The target was a muconolactone isomerase domain-containing protein: MTRSNPTMLYLLDFQVEYGPDMTQKDLFSVWSKEAEAALNAKKAGVVVDLWKCVGERRVIAIVNVESPDILDQILFSLPIMKAMGQYVNVKVTSLRRYEDFANDVNQWLT

The starting binder was an antibody Fv, with its heavy (H:) and light (L:) chains each numbered sequentially: VH: EVQLVQSGAEVKKPGESLKISCKGSGYLFTYYWIGWVRQMPGKGLEWMGLIAPRNLDTEYSPSFQGQVTISADKSITTAYLQWSSLKASDTAMYYCARGDFLHPGRLDSWGQGTLVTVSS VL: DIVMTQTPLSSPVTLGQPASISCRSSQSFDGPAADLRFSWLQQRPGQPPRLLIYEISKRFSGVPDRFSGSGAGTDFTLKISRVEAEDVGVYYCMQALQPPATFGGGTKVEIK

All structures and binding effects described here were predicted by computation, and none was measured.

The first mutant was H:Asn55Leu, in CDR-H2, where the asparagine had hydrogen-bonded to the backbone of the target's Lys43. It was predicted to bind worse than the starting design, which was kept. The leucine could not be placed reliably, but its side chain cannot form hydrogen bonds, so losing that link was a plausible cause.

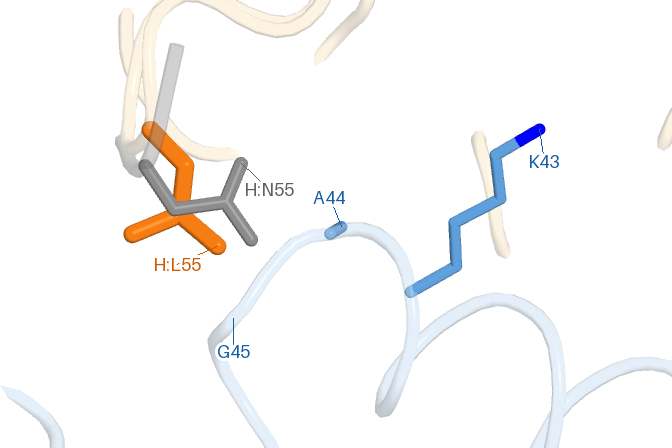
H:Asn55Leu beside target Lys43, Ala44 and Gly45, with the old side chain in gray, the new one in orange and target residues in blue. Dashes in these pictures mark polar contacts in a single prediction; the description keeps to bonds found in a majority of the models.

Next came L:Arg37His, in CDR-L1, replacing an arginine that formed a salt bridge with target Glu36. This mutant was predicted to bind better and became the best design so far. The histidine held Glu36 through a hydrogen bond. Contact with target Lys33 passed from L:Pro32 to L:Ala33, and H:Leu102 left target Ser77. A shorter polar side chain may have let the loop sit more comfortably against this target helix.

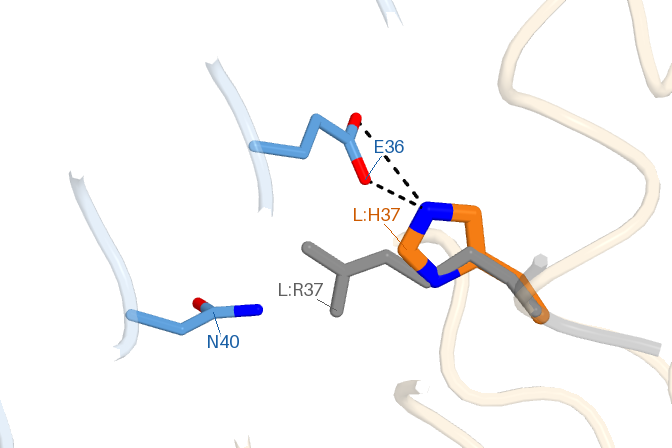
L:Arg37His with target Glu36 and Asn40.

H:Asp57Asn took the charge off a CDR-H2 aspartate that had paired with target Lys43. Predicted binding stayed about the same, and the change was set aside. The asparagine hydrogen-bonded to the backbone of that lysine, perhaps making up for the lost salt bridge, and H:Leu102 regained target Ser77.

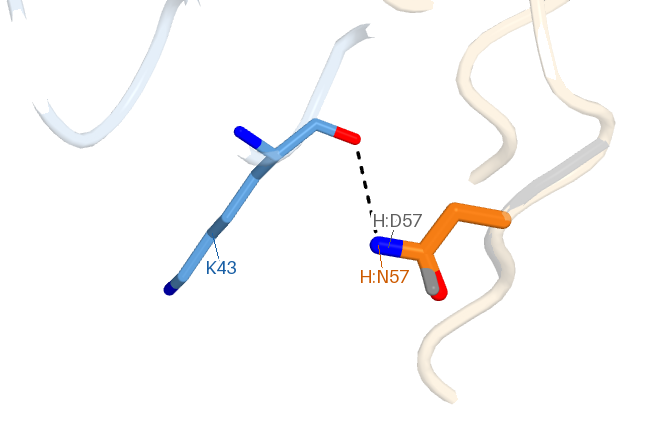
H:Asp57Asn with target Lys43.

In CDR-H1, H:Tyr31Trp replaced a tyrosine that lay against target Val46, Val65, Glu66, Ile70 and Ile74 and hydrogen-bonded to Glu66. The prediction was for worse binding than the best design so far. Of those partners, tryptophan kept only Ile74. H:Thr30 picked up a hydrogen bond to Glu66, but H:Arg54 lost one to the backbone of target Gly45. The larger ring probably could not settle where tyrosine had met both the greasy surface and the acid.

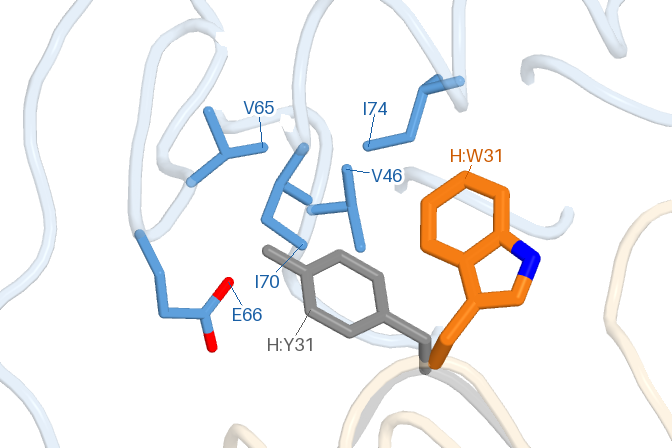
H:Tyr31Trp among target Val46, Val65, Glu66, Ile70 and Ile74.

H:Tyr31Leu/H:Arg54Tyr changed the same tyrosine along with a CDR-H2 arginine. On the target, that arginine had rested against Gly45 and Val46, bonded to the backbone at Gly45 and Asn64, and formed a salt bridge with Glu66. The pair was predicted to bind far worse. Neither new side chain could be positioned with confidence. Removing both partners of Glu66 was a likely cost, though the share of each change was unknown.

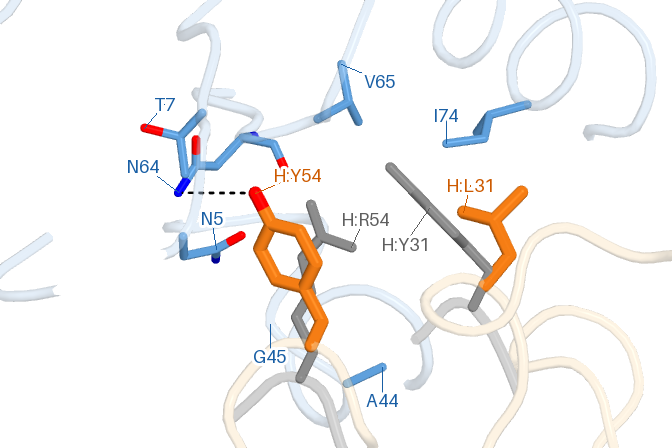
H:Tyr31Leu/H:Arg54Tyr near target Ala44, Gly45, Asn64, Val65 and Ile74.

H:Asp57Asn/H:Phe101Leu again removed the salt bridge from H:Asp57 to target Lys43, this time alongside a CDR-H3 change. The phenylalanine had touched target Asn40, Ala41, Ala44 and Val46, with its backbone bonded to Asn40. Predicted to bind far better, this mutant became the best design so far, and both changes were carried forward.

H:Asn57 bonded to the Lys43 backbone as before, while H:Leu101 kept Ala41 and Val46 and reached target Ile74. The backbone of H:Leu102 took over the bond to Asn40, that residue also touched target Ser77, and H:Tyr31 gained a bond to the backbone of target Glu66. Since H:Asp57Asn alone had been neutral, the leucine probably drove the gain, alone or in concert with it. A smaller, branched side chain may have fitted this hydrophobic patch better than a flat ring.

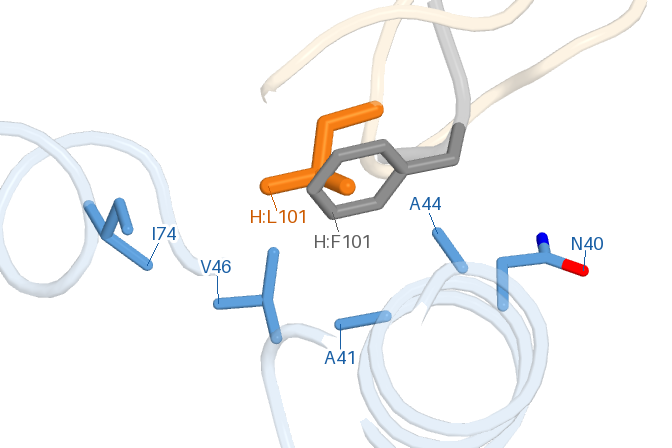
H:Phe101Leu with target Asn40, Ala41, Ala44, Val46 and Ile74.

H:Leu56Gly removed a CDR-H2 side chain that had no lasting contact with the target. It made little difference to predicted binding and was not kept. The glycine made no stable contact either, suggesting that this position contributed little.

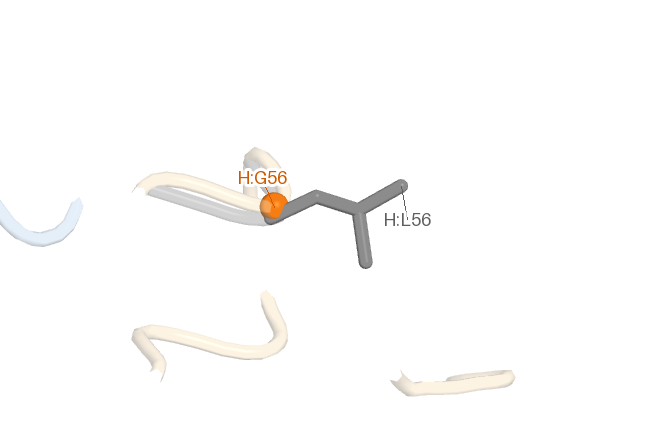
H:Leu56Gly, with no target residue near enough to be shown.

H:Tyr31Phe/L:Asp35Ser removed the hydroxyl from the tyrosine bonded to target Glu66, and replaced a CDR-L1 aspartate salt-bridged to target Lys33. This mutant was predicted to bind worse. The phenylalanine touched only target Ile70 and Ile74, the serine found no regular partner, and H:Leu101 lost Ile74. The missing polar bonds at either site could have been responsible.

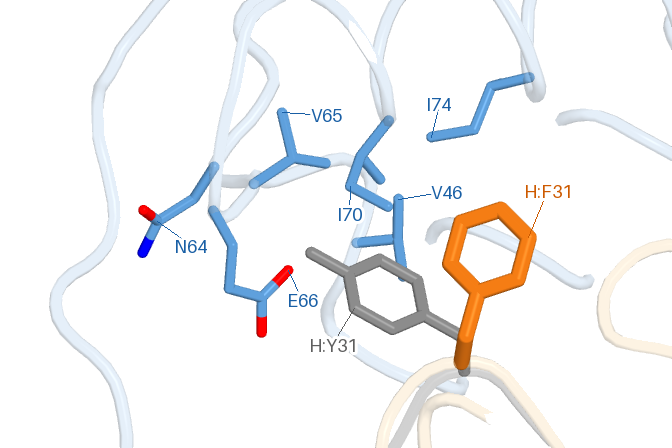
H:Tyr31Phe with target Val46, Glu66, Ile70 and Ile74.

H:Trp33Tyr/H:Leu102Met altered CDR-H1 and CDR-H3 together. The tryptophan had covered target Lys43 and Ala44, and the leucine had lain against target Ala37, Ser77 and Leu78, with its backbone bonded to Asn40. Predicted binding was far worse. The tyrosine made no lasting contact, while the methionine kept the packing but lost the bond. H:Leu101 took that bond back and shifted from target Ala41 and Val46 to Asn40 and Ala44. Both the lost tryptophan contacts and this rearrangement may have mattered.

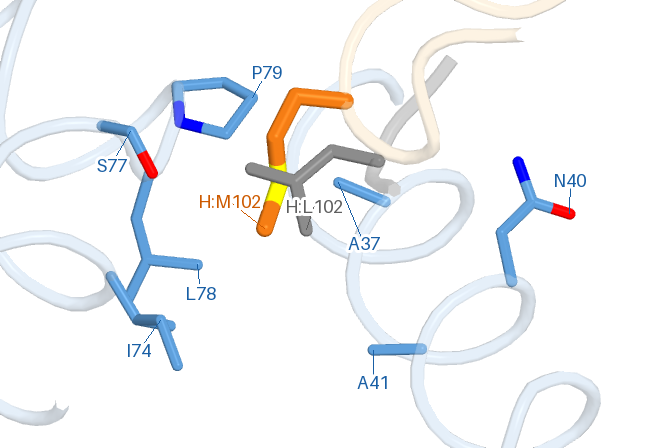
H:Leu102Met with target Ala37, Asn40, Ser77 and Leu78.

H:Leu102Tyr put an aromatic ring in place of that same leucine, by target Ala37, Ser77 and Leu78. It was predicted to bind about as well as the best design so far, so leucine stayed. The tyrosine preserved those contacts and the bond to target Asn40, added Ala41, and hydrogen-bonded to the backbone of Ile74. H:Leu101 lost its contact with Ile74, which may have offset the additions. The site appeared to have room for a larger residue.

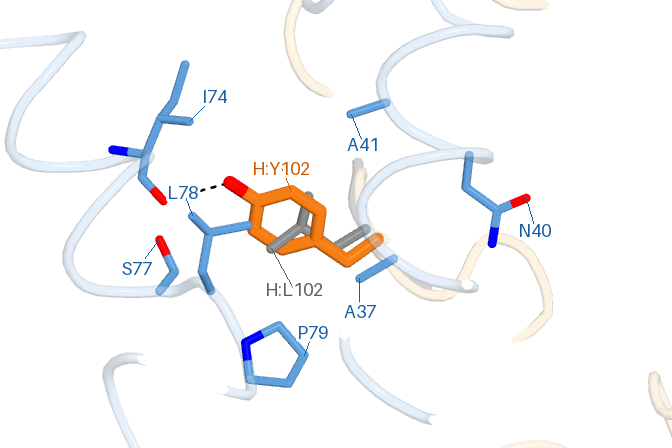
H:Leu102Tyr with target Ala37, Asn40, Ala41, Ile74, Ser77 and Leu78.

H:Asn57Asp/H:Leu102Met replaced the asparagine bonded to the backbone of target Lys43 and the leucine whose backbone held target Asn40. The combination was predicted to bind far worse. The aspartate restored the salt bridge to Lys43, but the methionine lost target Ser77 and the Asn40 bond. Once more H:Leu101 took that bond and left target Ala41, and H:Tyr31 loosened its hold on target Glu66. The earlier neutral exchange at H:57 cast suspicion on methionine, although that comparison had been made with a different CDR-H3.

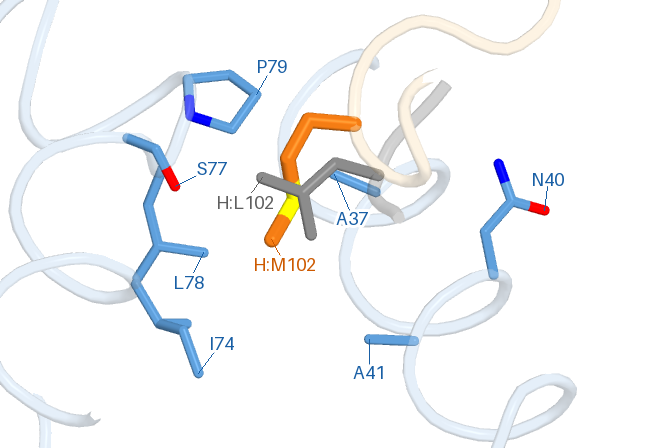
H:Leu102Met beside target Ala37, Asn40, Ala41, Ser77 and Leu78.

H:Gly105Phe/L:Ala96Ser changed residues in CDR-H3 and CDR-L3, neither in regular contact with the target. It was predicted to bind better, and both changes entered the best design so far. The new residues also stayed off the target, and the only added contact was between L:Pro32 and target Ser32. The contacts did not explain the gain, though an indirect effect on loop shape was possible.

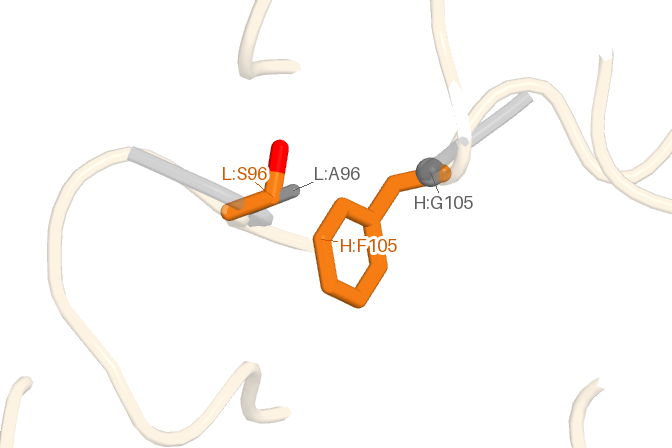
H:Gly105Phe/L:Ala96Ser, with no target residue close enough to appear.

H:Trp33Phe/H:Leu101Pro replaced the tryptophan over target Lys43 and Ala44 and the leucine against target Ala41, Val46 and Ile74. Worse binding was predicted. The phenylalanine kept both of the tryptophan's partners, whereas the proline gave up the leucine's packing and showed only a backbone hydrogen bond with Ala41. H:Tyr31 also lost its bonds to target Glu66, which H:Leu28 and H:Thr30 now contacted. This pattern hinted at the proline, but neither change was tested alone.

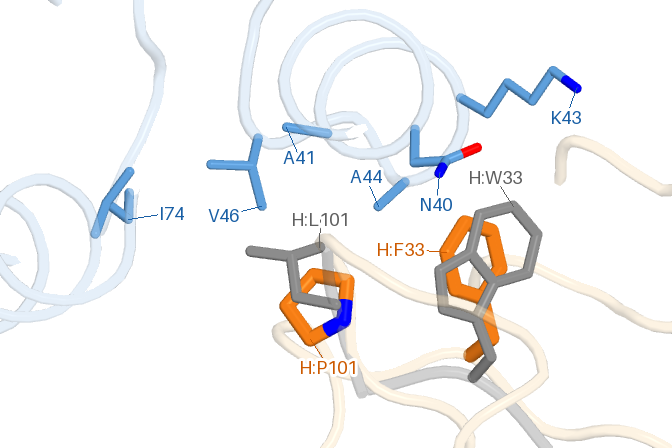
H:Trp33Phe/H:Leu101Pro with target Ala41, Lys43, Ala44, Val46 and Ile74.

H:Ala52Trp/H:Leu102Met changed a CDR-H2 alanine that touched target Ala44, together with the leucine by target Ala37, Ser77 and Leu78. This mutant was predicted to bind far worse. The new tryptophan took over target Lys43 and Ala44 from H:Trp33, and the methionine lost Ala37 and the bond to target Asn40. Crowding at H:52 and a poorly seated CDR-H3 were both plausible causes.

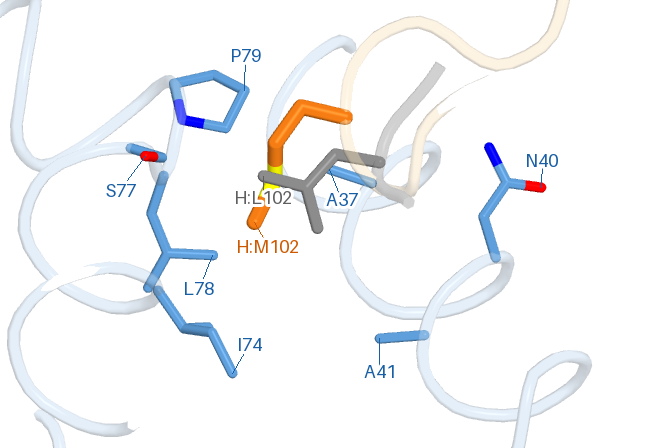
H:Leu102Met near target Ala37, Asn40, Ser77 and Leu78.

H:Arg54Lys/H:Pro104Asn replaced the arginine that contacted target Gly45, Val46, Asn64 and Glu66, and a CDR-H3 proline resting on target Asn40. Compared with the best design so far, it was predicted to bind far worse. The lysine kept the packing and the bond to the Asn64 backbone but, despite its charge, made no salt bridge with Glu66. The asparagine only grazed Asn40. The lost bridge, a more flexible loop, or both may have been to blame.

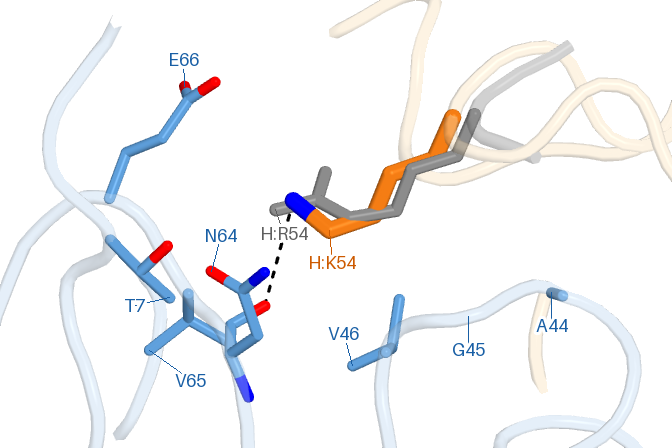
H:Arg54Lys with target Gly45, Val46, Asn64 and Glu66.

The best design overall carried H:Asp57Asn/H:Phe101Leu/H:Gly105Phe/L:Arg37His/L:Ala96Ser. It was predicted to bind far better than the start, with a confidently modelled interface.

Its sequence was: VH: EVQLVQSGAEVKKPGESLKISCKGSGYLFTYYWIGWVRQMPGKGLEWMGLIAPRNLNTEYSPSFQGQVTISADKSITTAYLQWSSLKASDTAMYYCARGDLLHPFRLDSWGQGTLVTVSS VL: DIVMTQTPLSSPVTLGQPASISCRSSQSFDGPAADLHFSWLQQRPGQPPRLLIYEISKRFSGVPDRFSGSGAGTDFTLKISRVEAEDVGVYYCMQSLQPPATFGGGTKVEIK

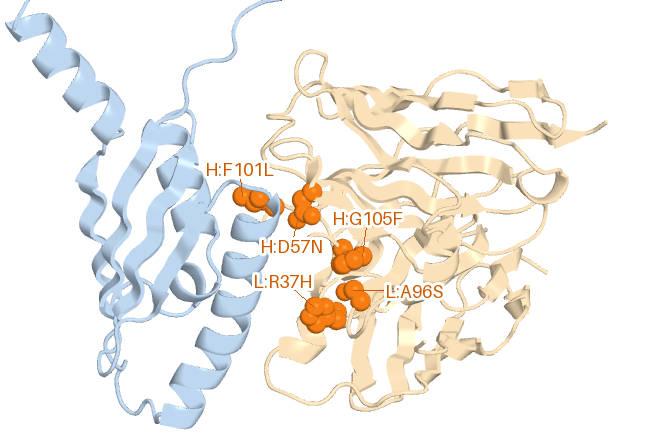
The whole final complex, with the target in pale blue, the binder in pale orange and side chains that differ from the start as orange spheres.

Against this target, the predictions favored well-fitted hydrophobic contacts edged by specific polar bonds. Around target Glu66, that meant tyrosine at H:31, offering both a ring and a hydroxyl, and arginine at H:54. In CDR-H3, it meant leucine at H:101 against target Ala41, Val46 and Ile74, followed by leucine or tyrosine at H:102 with its backbone bonded to target Asn40. Around target Lys43 and Ala44, the favored arrangement had tryptophan at H:33, a small residue at H:52 and a hydrogen-bonding asparagine at H:55. On the light chain, histidine at L:37 suited target Glu36, and aspartate at L:35 paired with target Lys33. H:Phe105 and L:Ser96 were favored together, without direct contact.

The predictions disfavored leucine at H:55 and every mutant that replaced H:Tyr31. They also went against every mutant that replaced H:Trp33 or H:Arg54, or that carried tryptophan at H:52, proline at H:101 or methionine at H:102, although each of those changes was seen only in company with another.